Biochemist: The target is a C2H2-type domain-containing protein, or one domain of it: MTLIYRADNNRLQEEASIMCEHCRNIQIWRKFDAPKDYLACIAYIQQLVGQGEFELIAEESTCPLEKVKTEDGWADEIMAHMIRCKHCGQIFTCVVNTWRGSGHFKKGKG

The starting minibinder has 66 residues: DEEDEDTEYDVILYKLIKMYRKLKKALKEAEKNGGDAKIIKSLMIIIKIIYEMIKIYMEAEEEEEE

The predicted pose of the binder on its target:
Amino acid sequence: MTLIYRADNNRLQEEASIMCEHCRNIQIWRKFDAPKDYLACIAYIQQLVGQGEFELIAEESTCPLEKVKTEDGWADEIMAHMIRCKHCGQIFTCVVNTWRGSGHFKKGKG
Amino acid sequence: DEEDEDTEYDVILYKLIKMYRKLKKALKEAEKNGGDAKIIKSLMIIIKIIYEMIKIYMEAEEEEEE
């Protein structure tokens, strides 16, 4: 007698959360409280792109991730960085107001 | 399909930021190429207005926590 079929029944209840496994585990920043939060988010996004699972959408982004700061300060007052999951196409966008240190990183274009 | 009902603020913010980036590029090119002073001044004014709208929309999104 084998009970192998019972081990997989838990997957039948997952129909409500349809999301790519890579995207499900992505860290979200609902609100940056300080410029260091934005910098931490940028480092995280660089890691995601560098691992090859995500790509930066250059035409929807203010600048390359390594150029967010210049010798004179931030590259712009309003910055946006859009990435796309290479597996499912899900978009995530980082937006910041560098003067106020406010912004977010979340699912979607805005 | 972009979740129109749940992302109304997101769509507006996206469009404002896209307009901001295009206007900043146009301003830089006008300044670099010696563009008309009246056009440069108008771009600066419009960019400031768009910046303030972006700021308002970003702050409104933060308040939804409560």
């Amino acid at each position: 007698m084998t009970l192998i079929y019972r081990a997989d029944n838990n997957r039948l209840q997952e129909e409500a959360s349809i999301m790519c496994e890579h995207c499900r585990n992505i860290q979200i920043w609902r609100k940056f409280d300080a410029p260091k939060d934005y910098l931490a988010c940028i480092a995280y996004i660089q890691q995601l792109v560098g691992q090859g699972e995500f790509e930066l959408i250059a035409e929807e982004s203010t600048c390359p991730l390594e150029k967010v700061k210049t010798e004179d300060g931030w590259a712009d007052e309003i910055m946006a960085h859009m990435i796309r999951c290479k597996h499912c196409g899900q978009i995530f966008t980082c937006v910041v107001n560098t003067w106020r240190g406010s912004g977010h990183f979340k699912k979607g274009k805005g | 399909d972009e979740e129109d009902e749940d992302t109304e603020y997101d769509v507006i913010l996206y469009k404002l930021i896209k307009m901001y980036r295009k206007l900043k590029k146009a301003l830089k090119e006008a300044e670099k190429n010696g563009g008309d002073a009246k056009i440069i001044k108008s771009l600066m004014i419009i960019i400031k207005i768009i910046y303030e709208m972006i700021k308002i929309y970003m702050e409104a999104e933060e308040e939804e926590e409560e």

Where does it sit?

Structural biologist: Its two helices lie against target strands carrying Ile78, Val95 and Asn97, bordered by the target's charged Glu60, Asp76, Arg100 and Lys106. All structures and binding effects here are computed, not measured.

Biochemist: What happens with binder Asp10 to Ala and Tyr20 to Thr?

Structural biologist: Predicted affinity decreases against the template, our best design so far, here the starting sequence. Ala10 touches target Gly110 but cannot keep the salt bridge to Lys106. Tyr20 hydrogen-bonds to target Asp76 and rests on Ile78, whereas the shorter threonine holds neither. Either loss could be responsible.

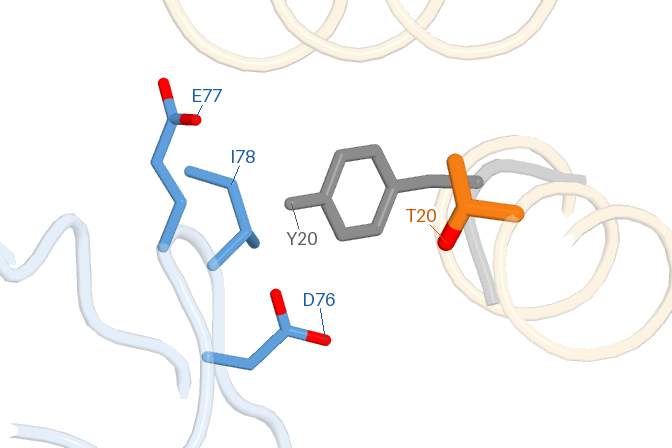
Binder Tyr20 to Thr, with the old side chain gray, the new one orange, and target Asp76, Glu77 and Ile78 blue. These views use one predicted model apiece and draw its polar contacts as dashes; the text follows the consensus of the predictions, so the two can differ.

Biochemist: And Glu2 to Asn with Arg21 to Val?

Structural biologist: The modelled interface is about as good, so the template stays. Position 2 makes no lasting contact either way. Valine gives up arginine's hydrogen bonds to the target backbone at Glu59 and Ser61 but lies against Glu60 and Ser61, suggesting those bonds are dispensable.

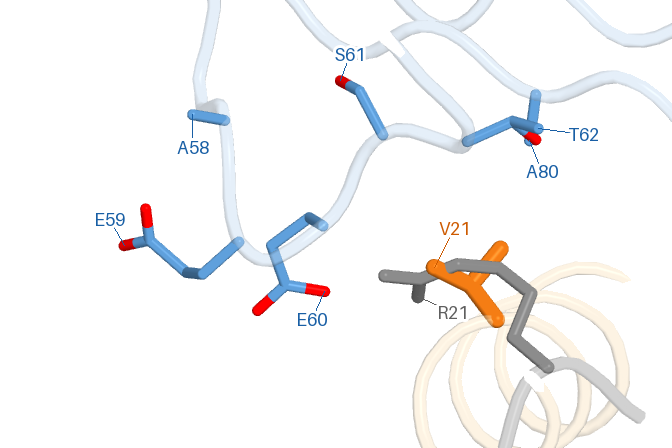
Binder Arg21 to Val beside target Glu59, Glu60 and Ser61.

Biochemist: What about Met58 to Ala and Glu61 to Asp?

Structural biologist: The modelled interface deteriorates sharply. Met58 spans target Val95, Val96 and Asn97, while Glu61 pairs with target Lys106. Both shorter replacements lose their partners and the binder shifts, so reach probably matters at one or both positions.

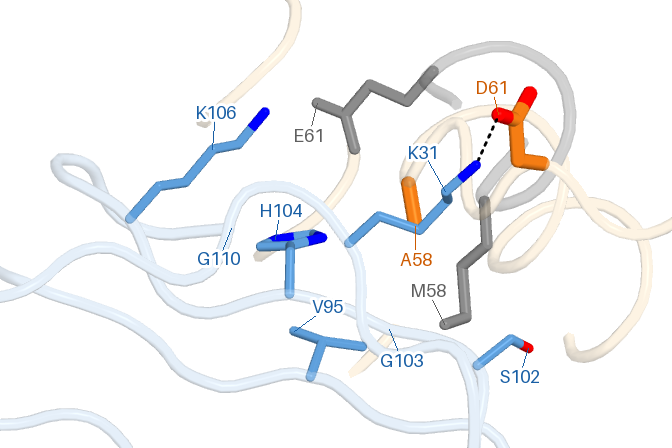
Binder Met58 to Ala and Glu61 to Asp near target Val95, His104 and Lys106.

Biochemist: Tyr20 to Gly, Arg21 to Lys and Lys24 to Arg?

Structural biologist: This mutant's predicted affinity decreases. Lys21 still bonds to the target backbone, and Arg24 preserves the salt bridge to target Asp76. Glycine is the likeliest cause, since it removes the tyrosine's contacts and generally destabilizes helices, but it isn't tested alone.

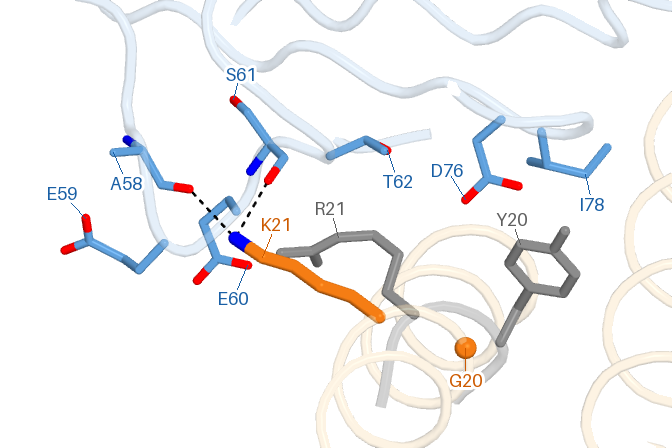
Binder Arg21 to Lys and Tyr20 to Gly near target Ser61, Asp76 and Ile78.

Biochemist: Suppose Arg21 to Val comes with Ile54 to Val?

Structural biologist: Predicted affinity is essentially unchanged, and neither replacement is kept. The binder shifts, but Val21 again meets target Glu60 and Ser61, and Val54 retains isoleucine's contact with target Ile78. A slightly smaller hydrophobic group seems acceptable there.

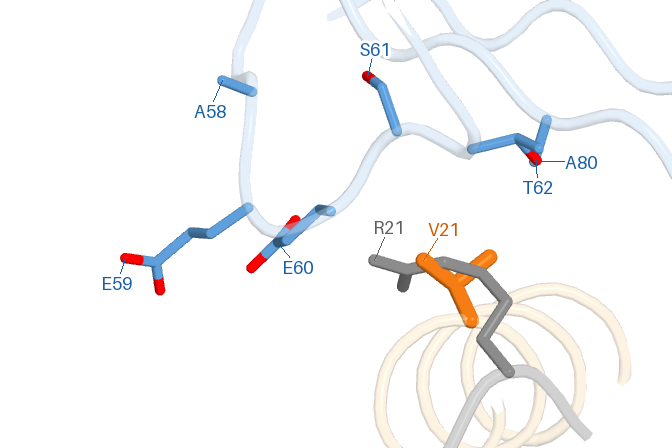
Binder Arg21 to Val with target Glu60, Ser61 and Thr62.

Biochemist: How about Arg21 to Glu, Met58 to Ala and Glu65 to Gly?

Structural biologist: The modelled interface deteriorates severely, and the binder cannot be placed reliably. Glu65 only grazes the target in the template. More plausible causes are losing methionine's packing and putting a negative charge near target Glu60.

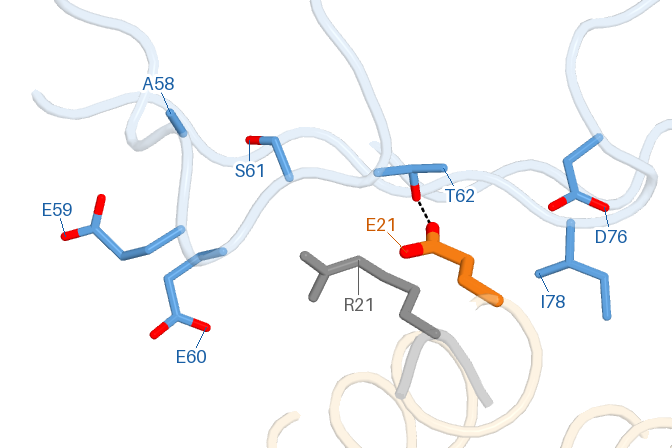
Binder Arg21 to Glu near target Glu59, Glu60 and Asp76.

Biochemist: Lys18 to Arg, Lys55 to Phe and Glu65 to Asp?

Structural biologist: Predicted affinity increases, and this mutant becomes the template. Arg18 keeps the salt bridge to target Glu60, and Asp65 has no stable partner. Lys55 holds a positive charge beside target Arg100, while phenylalanine lies against that arginine without repulsion. That may explain the gain, although the replacements aren't separated. Binder Tyr14 also exchanges target Glu60 and Met82 for contacts including Thr93.

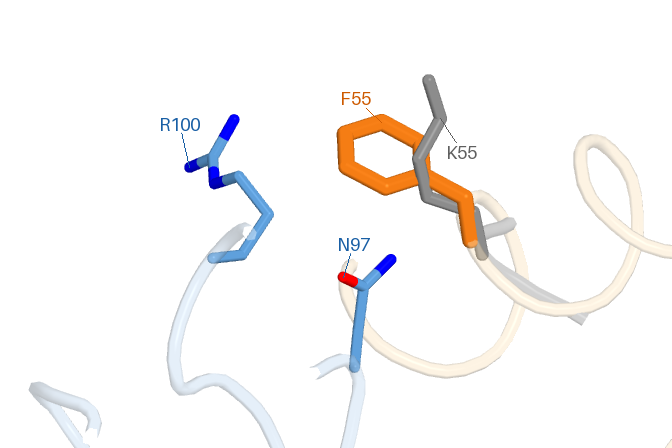
Binder Lys55 to Phe beside target Asn97 and Arg100.

Biochemist: What do Asp10 to Met, Val11 to Tyr and Ile17 to Leu do?

Structural biologist: The modelled interface deteriorates. Met10 touches target Lys106 but cannot pair with its charge, and Tyr11 loses valine's contact with target Gly110. Leu17 keeps target Val95 but lets go of Ile78, and the binder moves. Any of these could contribute.

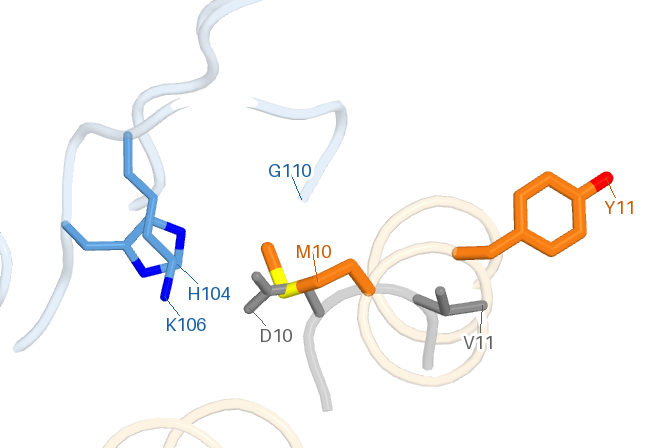
Binder Asp10 to Met and Val11 to Tyr near target Lys106 and Gly110.

Biochemist: And Leu13 to Tyr, Met58 to Thr and Glu61 to His?

Structural biologist: Predicted affinity decreases steeply. Tyr13 reaches target Val95 and His104, which leucine only brushes, but the binder shifts. Short, polar Thr58 loses methionine's hold on the strand, and His61 lacks the hydrogen bond that Glu61 makes to target His104 in this template.

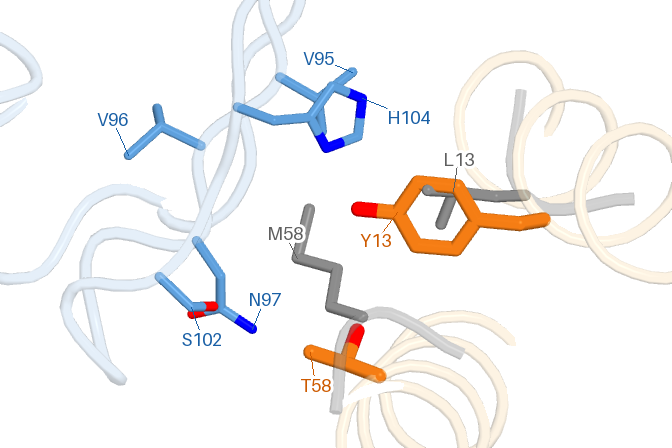
Binder Met58 to Thr and Leu13 to Tyr near target Val95, Asn97 and His104.

Biochemist: Asp10 to Phe, Tyr14 to His and Arg21 to Asn?

Structural biologist: There is a large decrease in predicted affinity, with no dependable binding geometry. The replacements remove the charges that pair with target Lys106 and Glu60, and shrink a ring that contacts target Thr93, Val95 and His104. Together, these probably loosen the first helix's grip.

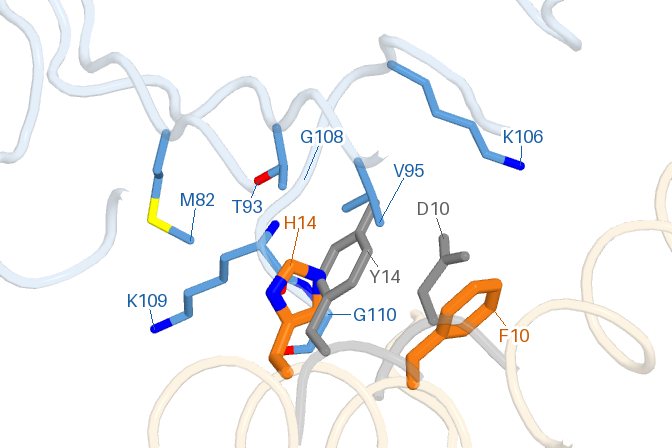
Binder Tyr14 to His and Asp10 to Phe near target Thr93, Val95 and Lys106.

Biochemist: What about Ile17 to Met with Glu61 to Gln?

Structural biologist: The modelled interface deteriorates. Met17 keeps target Ile78 and Val95 and adds Ala80, so its own contacts don't explain the result. Gln61 loses the hydrogen bond to target His104, and the binder shifts, separating its Asp6 and Val11 from target Gly110.

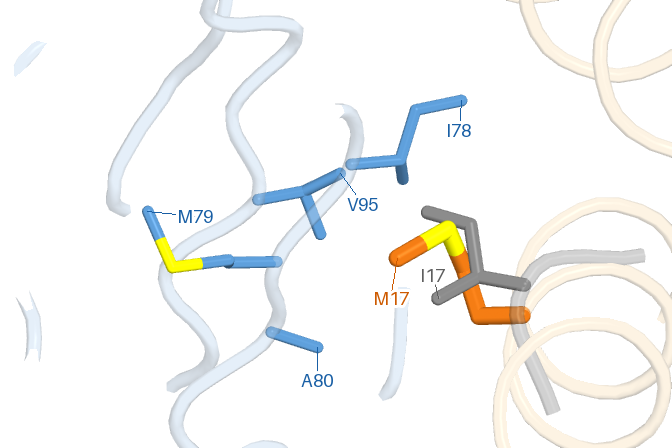
Binder Ile17 to Met among target Ile78, Ala80 and Val95.

Biochemist: Glu3 to Pro and Ile54 to Arg?

Structural biologist: Predicted affinity decreases greatly, leaving the binder's placement uncertain. Glu3 has no regular partner, but Ile54 sits against target Ile78. Since valine is tolerated there, a long, charged arginine probably suits that hydrophobic spot poorly, though proline may contribute.

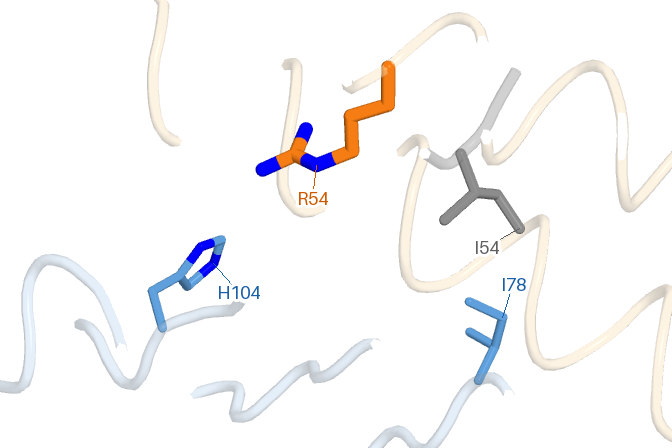
Binder Ile54 to Arg, overlaid on the template's pose, near target Ile78 and His104.

Biochemist: How do Ile17 to Tyr and Glu59 to Arg fare?

Structural biologist: The modelled interface deteriorates badly, and no trustworthy arrangement emerges. Tyrosine may crowd the space isoleucine fills against target Ile78 and Val95. Reversing binder Glu59's charge could also turn its salt bridge with target Arg100 into repulsion.

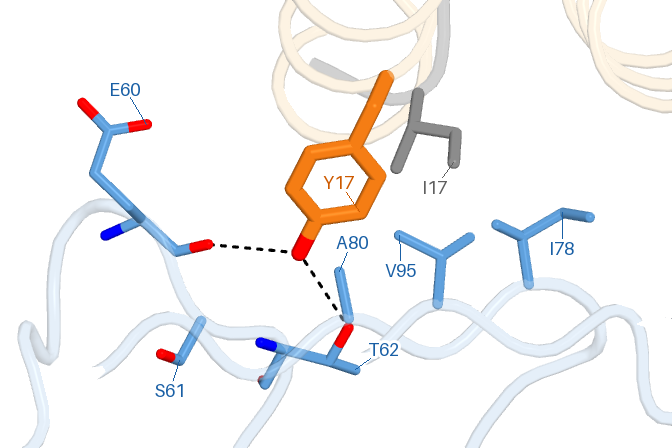
Binder Ile17 to Tyr near target Ile78, Ala80 and Val95.

Biochemist: And Lys25 to Arg with Glu61 to Ile?

Structural biologist: The modelled interface improves, and both replacements enter the template. Arg25 just grazes target Ser61, where lysine has no lasting contact. Ile61 trades a hydrogen bond to target His104 for packing against it, suggesting that the ring welcomes a nonpolar neighbor. The binder's Asp4 and Glu5 also gain hydrogen bonds to target Gln90 and the Lys107 backbone, so the credit is uncertain.

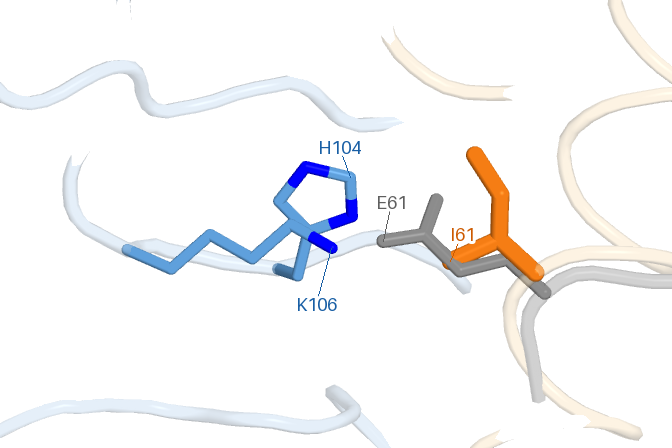
Binder Glu61 to Ile beside target His104 and Lys106.

Biochemist: Asp6 to Lys, Tyr14 to Ile and Glu59 to Asp?

Structural biologist: Predicted affinity decreases sharply. Lys6 loses aspartate's hydrogen bonds to the target backbone at Lys109 and Gly110. Of tyrosine's broad footprint, Ile14 retains only target Lys109. Asp59 keeps its charge but no longer pairs with target Arg100, perhaps because it is shorter, although the whole binder also moves.

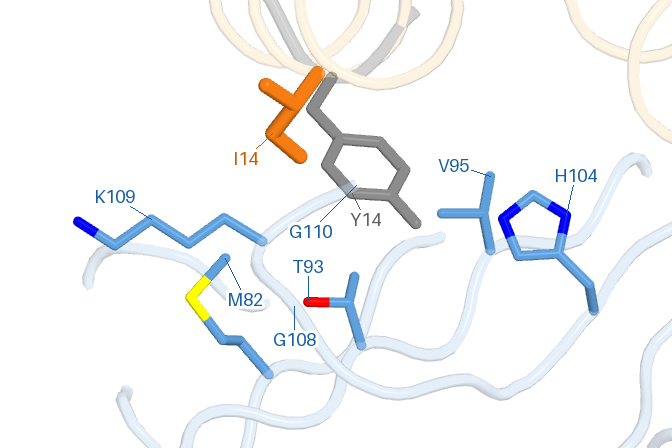
Binder Tyr14 to Ile near target Thr93, His104 and Lys109.

Biochemist: What happens with Leu13 to Phe and Tyr51 to Trp?

Structural biologist: The modelled interface deteriorates greatly. Phe13 gains packing against target Val95 and His104. Trp51 adds target Trp99 but loses tyrosine's hydrogen bond to Asn97. The binder shifts and its Asp4 and Glu5 lose contacts, so larger rings may gain local packing at the expense of overall fit.

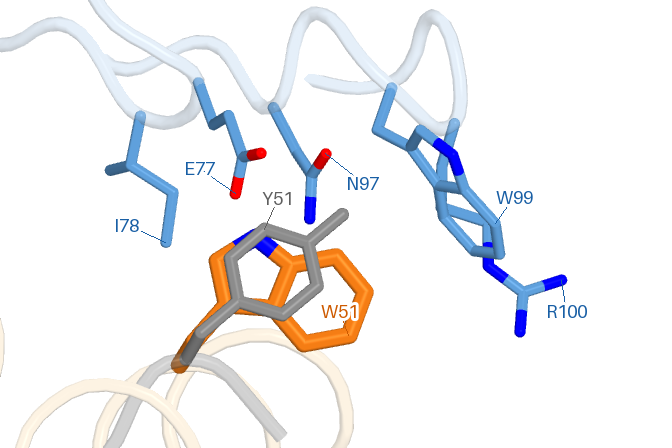
Binder Tyr51 to Trp near target Ile78, Asn97 and Trp99.

Biochemist: Which design comes out best?

Structural biologist: The one carrying Lys18 to Arg, Lys25 to Arg, Lys55 to Phe, Glu61 to Ile and Glu65 to Asp. Its interface is confidently modelled, with predicted affinity far above the starting design's: DEEDEDTEYDVILYKLIRMYRKLKRALKEAEKNGGDAKIIKSLMIIIKIIYEMIFIYMEAIEEEDE

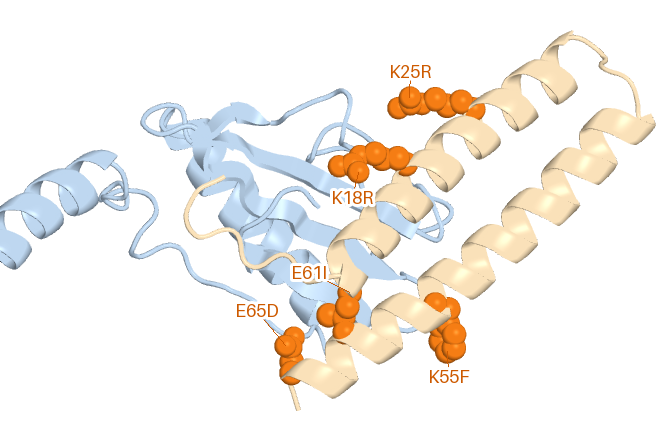
The final complex, with the target pale blue, the binder pale orange and side chains that differ from the start as orange spheres.

Biochemist: So what does this target want from a binder?

Structural biologist: With the caution that the replacements come in groups, the predictions favor a closely fitted hydrophobic center. That means isoleucine at binder position 17 and isoleucine or valine at 54 against target Ile78, with methionine at 58 across target Val95 to Asn97. Binder tyrosines 14, 20 and 51 combine packing with hydrogen bonds, while Phe55 and Ile61 offer nonpolar surfaces to target Arg100 and His104.

Around that center, they favor complementary charges: acidic binder residues at 10 and 59 for target Lys106 and Arg100, and basic ones at 18 and 24 for target Glu60 and Asp76. The binder's acidic N-terminal loop adds contacts with the target's tail, and position 21 tolerates valine. The predictions argue against shortening binder residues 14, 20 or 58, putting positive charge at 54 or 59, and adding aromatic bulk at 13, 17 or 51.